# Reading a nanobody interface on a MoaF-like protein

The target was a MoaF-like domain-containing protein from Actinomycetes, and its binding site spanned several strands and their neighbouring loops.

Target sequence: MTGNGFAPPPQNDKIGGPSTTELAGTVIEYTYSTGNRYRMEFDPQTLTFHLLEGSAPPHTVTLPYRARLIRCELYLVTWIVKPGIHVTLLVDLAERLVHVSAMMPPNQWEFFDLGHISVVQLPEESHL

Starting nanobody: QVQLQESGGGLVQAGGSLRLSCAASGSLGGVMLIGWYRQAPGKLRELVAAIDLFGIPLYADSVKGRFTISRDNAKNTVYLQMNSLKAEDTAVYYCNARKLVRGKLQDYWGQGTQVTVSS

Here is the predicted structure of the unmutated complex.
Amino acid sequence: MTGNGFAPPPQNDKIGGPSTTELAGTVIEYTYSTGNRYRMEFDPQTLTFHLLEGSAPPHTVTLPYRARLIRCELYLVTWIVKPGIHVTLLVDLAERLVHVSAMMPPNQWEFFDLGHISVVQLPEESHL
Amino acid sequence: QVQLQESGGGLVQAGGSLRLSCAASGSLGGVMLIGWYRQAPGKLRELVAAIDLFGIPLYADSVKGRFTISRDNAKNTVYLQMNSLKAEDTAVYYCNARKLVRGKLQDYWGQGTQVTVSS
């Protein structure tokens, strides 16, 4: 925190760097190659995902998340479902893609896939 | 490709508890859903509880608050803790795994274990 003789420029020294909540109010729907179709709704502190159709009965989960803006319309999004299950998404609104990497039980197999976004609803941002 | 072995069924008095186990083996990567179905005589097989690919537990409304599904990943075993059992819980309980195989979902079933709840 303090230096000897001079102060370097301030830097963001928190692990993970700055986060964003600018996805809040965004809704996307996307389908993985598995056929699972999800709807994902972002709030400032939580996301809600809905399995709409696929390998399990439809269901909804709300969990805290973290996001970082990588570049315009490209976000790194991560959450922990439970200890040992960590999900990372790269949400590419410009190309309408979702990239997922998650370590999954049993046997700690990797869910590594690409989803195609079919619906994007952005929050109302500005008025004329 | 997936073998499932249930155990823990039996006769229990109403209000009692029972724990079912399902040991899973074989090629387990790509399992999208694993859990328990049940079938009473003359009825369709119905979902009781399952864990999806993200580890999220799902329950039928009739068992919420009484049954708990859990997984021991080191043993590849799924458990169903059944509390406050009722006569209407009497059924054959089947372990099920739903796995993606060459782009299609395949269901794998255990042989079933009988649960009988006496009044």
């Amino acid at each position: 925190m303090t230096g000897n003789g001079f102060a370097p420029p301030p830097q963001n020294d928190k692990i993970g760097g700055p986060s964003t909540t600018e996805l809040a109010g965004t809704v996307i729907e996307y389908t993985y190659s598995t056929g699972n179709r999800y709807r994902m709704e972002f709030d400032p502190q939580t996301l809600t995902f809905h399995l709409l159709e696929g390998s399990a009965p439809p269901h909804t989960v709300t969990l805290p998340y973290r996001a970082r803006l990588i570049r315009c319309e490209l976000y790194l999004v991560t959450w922990i479902v439970k200890p040992g299950i960590h999900v990372t998404l790269l949400v590419d609104l410009a190309e309408r893609l979702v990239h997922v990497s998650a370590m999954m039980p049993p046997n700690q197999w990797e869910f590594f896939d690409l989803g195609h976004i079919s619906v994007v609803q952005l929050p109302e941002e500005s008025h004329l | 490709q997936v073998q499932l072995q249930e155990s823990g069924g039996g006769l229990v008095q109403a209000g009692g508890s029972l724990r079912l186990s399902c040991a899973a083996s074989g090629s387990l990567g790509g399992v999208m859903l694993i859990g328990w179905y049940r079938q009473a005589p003359g009825k369709l097989r119905e979902l009781v509880a399952a864990i999806d690919l993200f580890g999220i537990p799902l329950y039928a409304d009739s068992v919420k608050g009484r049954f708990t599904i859990s997984r021991d990943n080191a043993k590849n075993t799924v458990y169903l803790q059944m509390n406050s059992l009722k006569a209407e819980d009497t059924a054959v309980y089947y372990c099920n795994a739903r796995k993606l195989v060459r782009g299609k979902l395949q269901d794998y079933w255990g042989q079933g274990t009988q649960v009988t709840v006496s009044s």

The target's strands presented aromatic and aliphatic residues, including Y38, F49, V81, V87, M104, W109 and F111, beside the polar N36, H59 and K82. Its loops contributed T34, G54 to P57, and P105 to N107.

Every structure and binding outcome here came from computation, not experiment. Each mutant was made from, and compared with, the baseline, meaning the best design so far. Numbering is sequential along each chain and follows no antibody scheme.

## Mutant 1: M32Q and F54Y

Binder M32 in CDR1 lay against target T34 and S55, and F54 in CDR2 against target V81, V87, M104 and F111. The predicted change in binding was a large decrease. No reliable pose emerged to explain it, and neither substitution could be blamed alone.

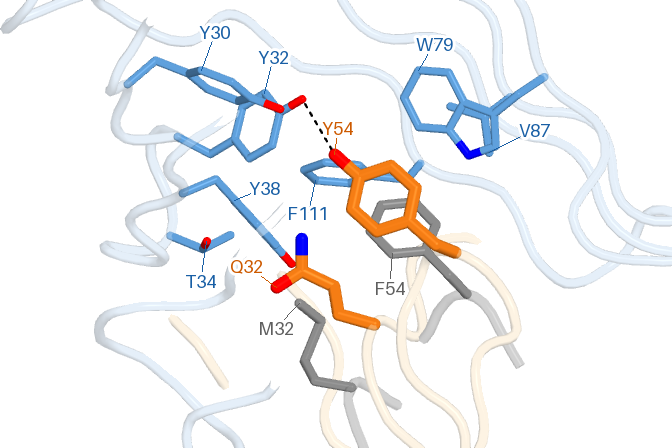
F54Y and M32Q near target T34, Y38, V87 and F111, with old side chains gray, new ones orange and target residues blue. Throughout, dashed lines are the polar contacts of just the one model drawn; some don't hold up in repeat predictions, and the text doesn't count them.

## Mutant 2: L33G and R98Y

L33 in CDR1 touched target A56, while R98 in CDR3 rested on target S55 and hydrogen-bonded to its backbone. This mutant was predicted to bind far more loosely and could not be placed with confidence. The pair may have removed support on both sides of that target loop.

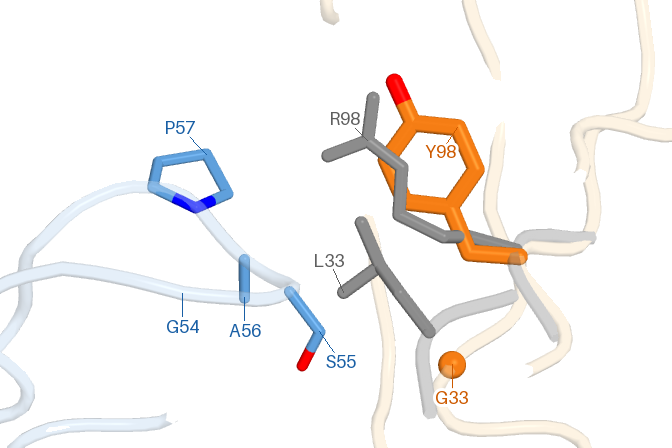
R98Y and L33G laid onto the baseline pose, beside target G54 to P57.

## Mutant 3: D52G and L58R

Both CDR2 residues met target H59, D52 through a hydrogen bond and L58 through packing. The mutant's modelled binding was far weaker than the baseline's. Its pose was uncertain, but disturbing both partners of the histidine was a plausible cause.

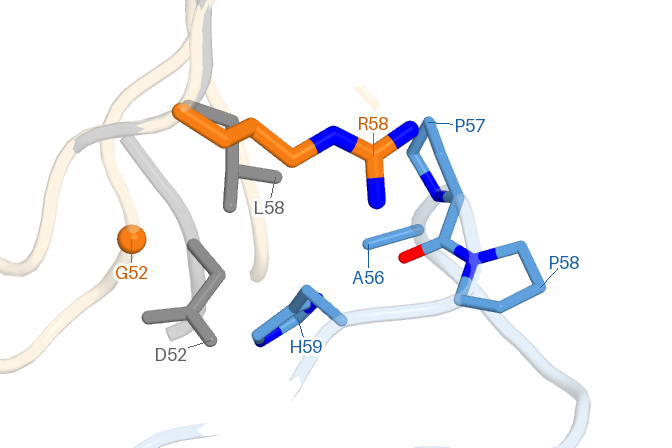
L58R and D52G laid onto the baseline pose, beside target A56 to H59.

## Mutant 4: G29S and G55D

G29 in CDR1 only grazed target W109, and the backbone of G55 in CDR2 hydrogen-bonded to target K82. With these substitutions, the nanobody was expected to outbind the baseline, and both were carried forward.

S29 now sat against W109, while D55 contacted target K82 and I85 and formed a salt bridge with the lysine. Pairing opposite charges probably helped, although S29 may have contributed too.

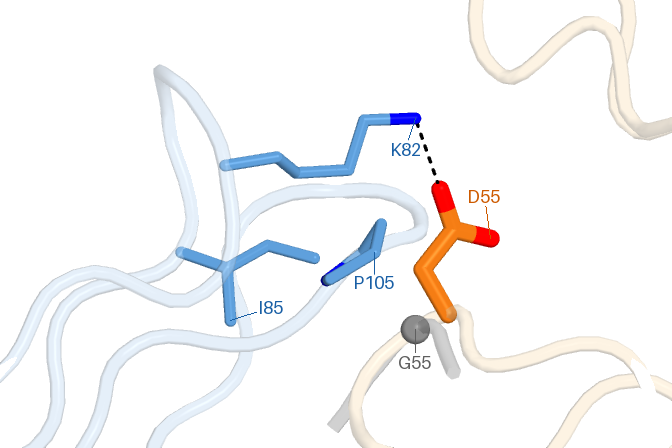
G55D with target K82, I85 and P105.

## Mutant 5: S29E and R98S

S29 touched target W109, and R98 bonded to the backbone of target S55. The computed effect on binding was a decrease, with no dependable pose. Serine was perhaps too short to replace arginine, or glutamate's charge unsuited to the tryptophan.

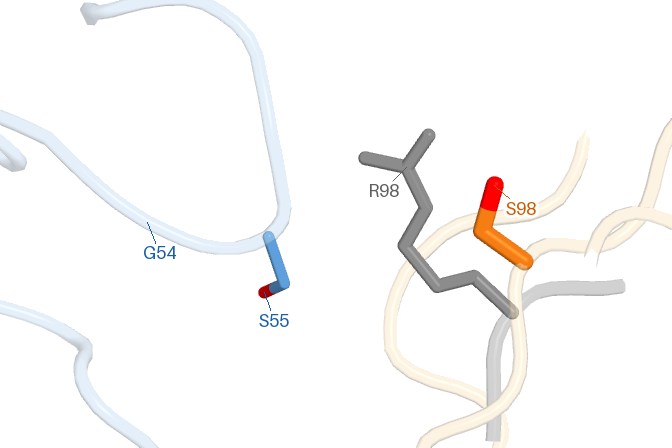
R98S with target G54 and S55.

## Mutant 6: D52E and F54Y

D52 hydrogen-bonded to target H59, and F54 lay against target V81, V87 and M104. This pair was predicted to tighten binding and joined the baseline.

E52 packed against H59, Y54 added target Y38 and F49 to its neighbours, and framework R71 gained contact with target P105. Broader aromatic packing was a possible reason. F54Y had also appeared in mutant 1, so the surrounding substitutions seemed to matter.

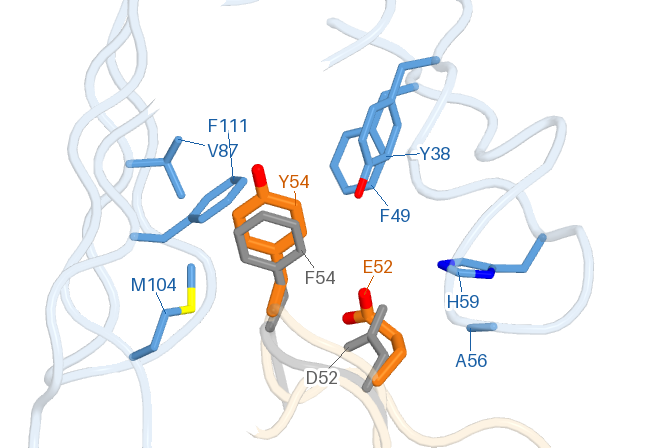
F54Y and D52E with target Y38, F49, H59, V87, M104 and F111.

## Mutant 7: L33R and L105D

L33 contacted target A56, and L105 in CDR3 contacted target S55. Predicted binding for this mutant fell far below the baseline's. No trustworthy pose was found; two charged groups may have been costly to bury against this uncharged loop.

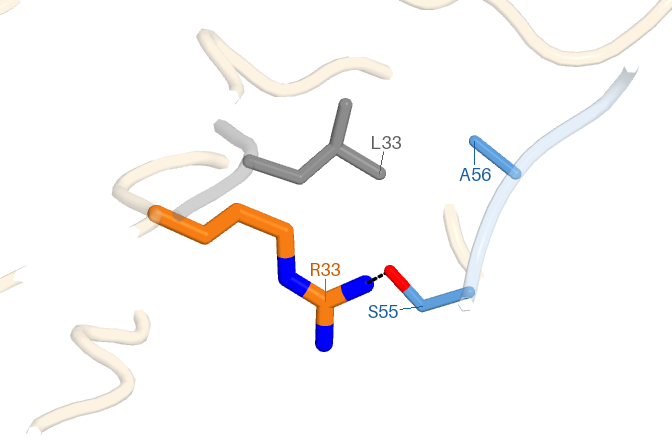
L33R with target S55 and A56.

## Mutant 8: L58H and R98L

L58 leaned on target H59, while R98 held the backbone of target S55. With both replaced, the nanobody was expected to underperform the baseline by a wide margin. Its placement was unresolved, though leucine's inability to supply arginine's side-chain hydrogen bond may have contributed.

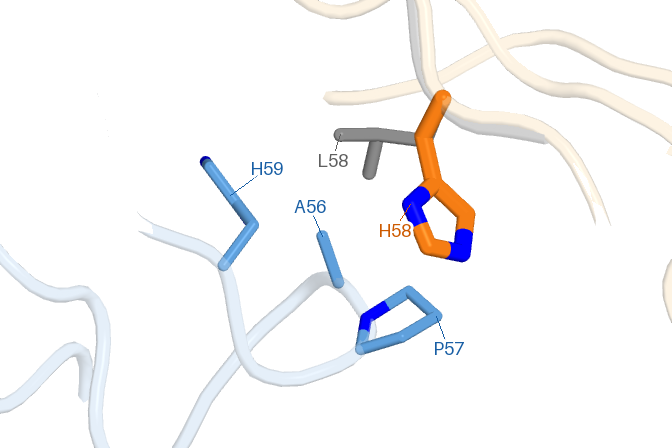
L58H laid onto the baseline pose, beside target A56, P57 and H59.

## Mutant 9: L33V and I56E

L33 touched target A56, and I56 in CDR2 touched target V61. The modelled change was a steep drop in binding, without a credible pose. Valine may have lacked reach, and glutamate was probably a poor partner for a nonpolar surface.

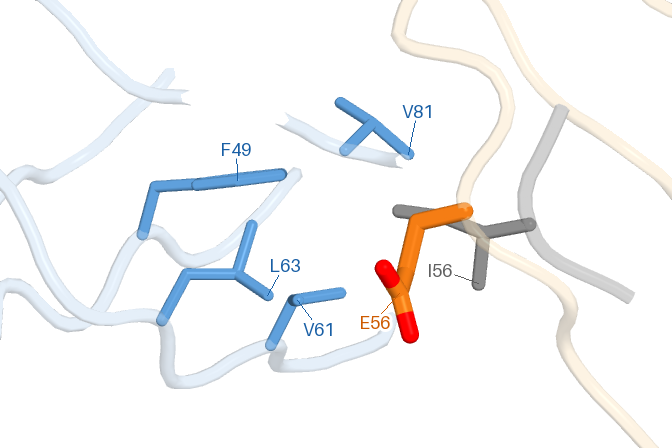
I56E with target F49, V61, L63 and V81.

## Mutant 10: E52P and R98Y

E52 rested against target H59, and R98 bonded to target S55. This mutant was predicted to hold the target much more loosely. No pose was convincing, but proline could have distorted CDR2 while tyrosine failed to reproduce arginine's bond.

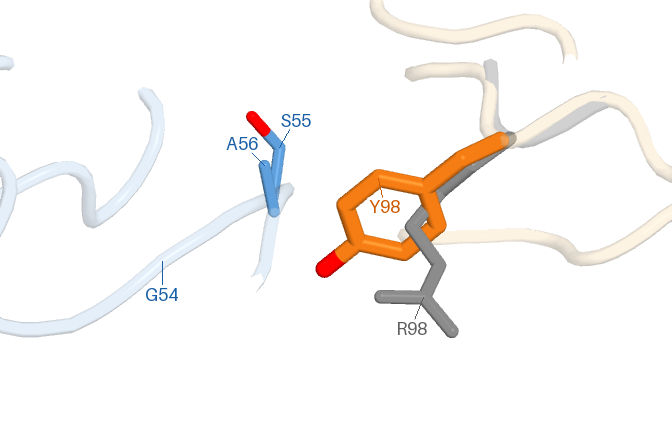
R98Y laid onto the baseline pose, beside target G54, S55 and A56.

## Mutant 11: L28P, M32Q and K99L

In CDR1, L28 touched target P106 and M32 touched target T34 and S55; K99 in CDR3 had no consistent contact. The mutant's computed binding was stronger than the baseline's, so all three substitutions were kept.

The P28 backbone hydrogen-bonded to target N107, and Q32 bonded to target N36 while still touching S55. L99 also lacked a steady partner. Elsewhere, binder V31 met target P106, L33 reached target P57, and E52 hydrogen-bonded to target H59. The added polar pairing probably helped, but M32Q had also been in mutant 1 and could not take sole credit.

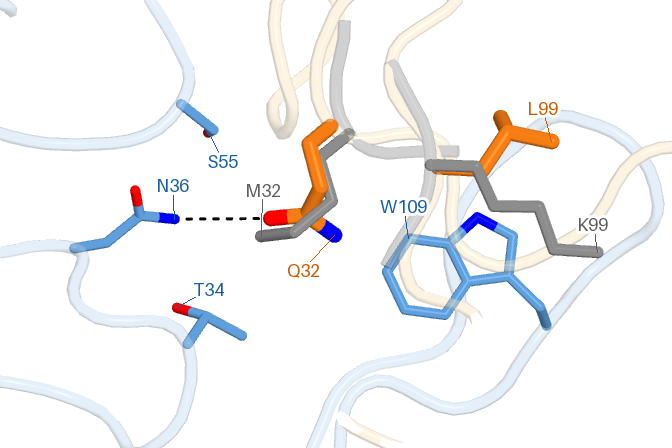
M32Q and K99L with target T34, N36, S55 and W109.

## Mutant 12: L33I, L53D and L100Y

L33 contacted target A56 and P57, L53 in CDR2 covered target M104, W109 and F111, and L100 in CDR3 touched target T34. With these substitutions included, binding was expected to fall far short of the baseline.

I33 lay against target S55 and A56, and Y100 bonded to the T34 backbone. D53 exchanged the hydrophobic contacts for hydrogen bonds to target N36 and S55, while the bonds from binder P28 and Q32 and the packing of V31 disappeared. The new hydrogen bonds apparently did not repay those losses.

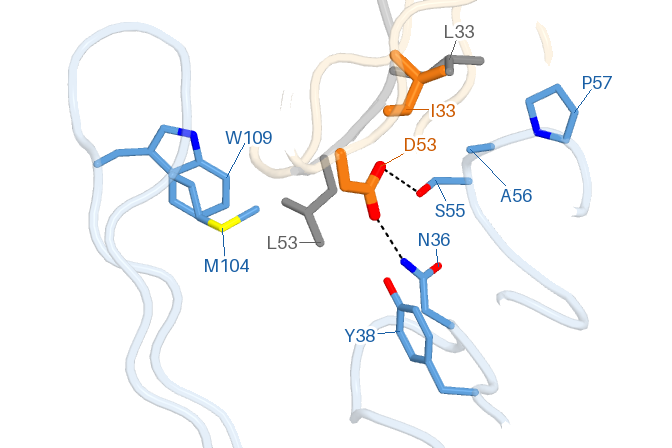
L53D and L33I with target N36, S55, A56, P57, M104 and W109.

## Mutant 13: P28Y, L58N and L100K

The P28 backbone bonded to target N107, while L58 and L100 touched target H59 and T34, respectively. The predicted result was a large loss of binding. Without a reliable pose, a reshaped CDR1 and lost leucine packing remained only possibilities.

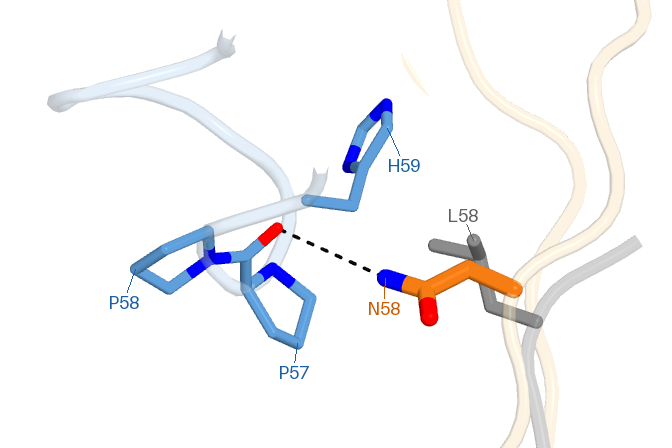
L58N with target P57, P58 and H59.

## Mutant 14: D55Q and L100M

D55 formed a salt bridge with target K82 and touched target I85 and P105; L100 met target T34. This pair was modelled as loosening binding.

Q55 and M100 kept the same packing partners, but the salt bridge vanished, as did framework contacts from N73 to target P106 and N76 to target N107. Losing the negative charge was the likelier cause, though it was not tested alone.

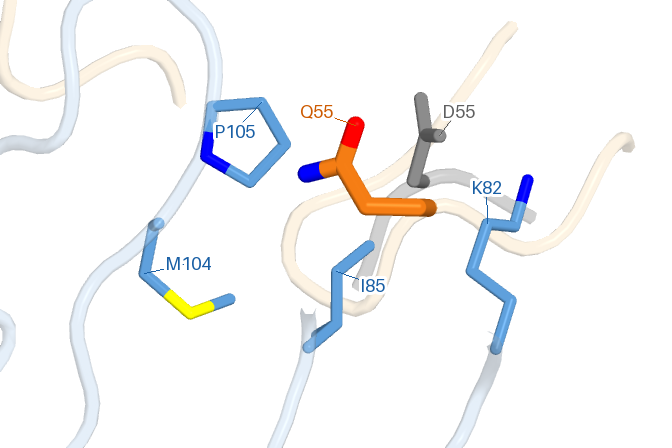
D55Q with target K82, I85, M104 and P105.

## Mutant 15: G30W and L105E

G30 in CDR1 scarcely reached target W109, and L105 lay against target S55. The mutant's predicted binding was much weaker than the baseline's.

W30 packed against W109 and E105 hydrogen-bonded to S55. However, binder E52 lost its bond to target H59, and L53 and Y54 both left target F111. Accommodating the new bulk or charge may have displaced CDR2.

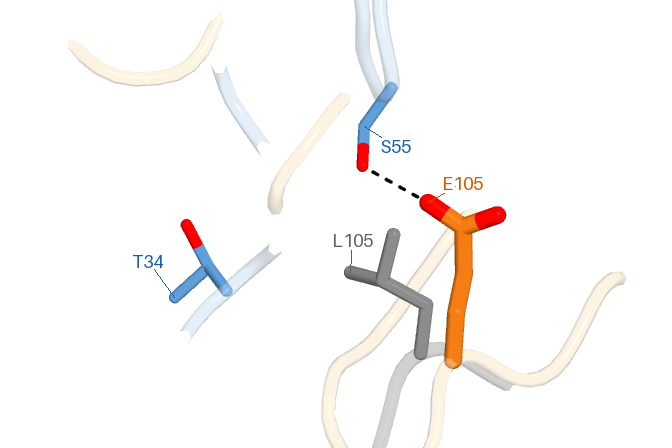
L105E with target T34 and S55.

## Mutant 16: S29P and R98N

S29 contacted target W109, and R98 bonded to the backbone of target S55. Carrying this pair, the nanobody was expected to bind less well than the baseline.

P29 had no lasting contact, and N98 touched S55 without the hydrogen bond. Binder P28 also lost its bond to target N107, and L33 its contact with target P57. Asparagine was probably too short, and proline may have bent CDR1 away.

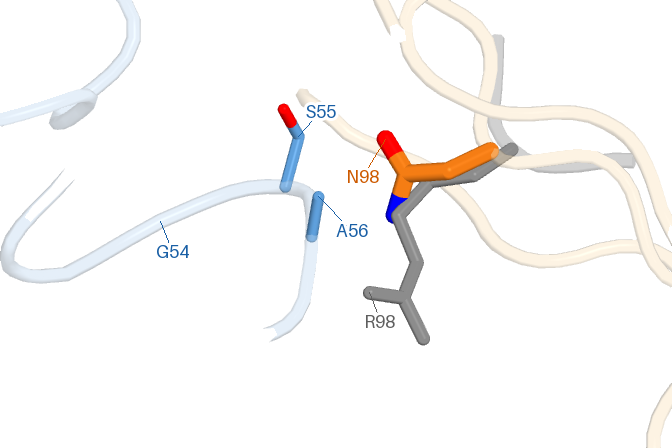
R98N with target G54, S55 and A56.

## The final design

Mutant 11 was the overall best, with predicted binding far stronger than the starting nanobody's. It carried L28P, G29S, M32Q, D52E, F54Y, G55D and K99L.

Final sequence: QVQLQESGGGLVQAGGSLRLSCAASGSPSGVQLIGWYRQAPGKLRELVAAIELYDIPLYADSVKGRFTISRDNAKNTVYLQMNSLKAEDTAVYYCNARLLVRGKLQDYWGQGTQVTVSS

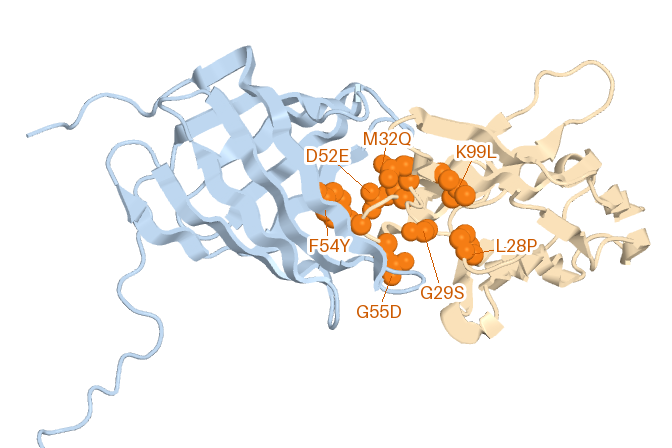
The whole final complex, with the target pale blue, the binder pale orange and side chains that differ from the start as orange spheres.

## What this target wants from a binder

The predictions favored a hydrophobic centre in CDR2, with L53 against target M104, W109 and F111, and aromatic Y54 among target Y38, F49, V81 and V87. Around it they favored acidic residues, E52 for target H59 and D55 for target K82, alongside nonpolar I56 and L58.

In CDR1, the preferred design paired the P28 backbone with target N107, small S29 with target W109, and the Q32 amide with target N36. Along the target's S55 to P57 loop, it kept binder L33, L105 and the long hydrogen-bond donor R98. Every mutant that replaced one of those three was predicted to bind more weakly.

The predictions argued against charge at the binder's packing leucines and I56, and against gaining peripheral contacts at the centre's expense. Because substitutions always came in groups, these preferences for individual positions remained inferences.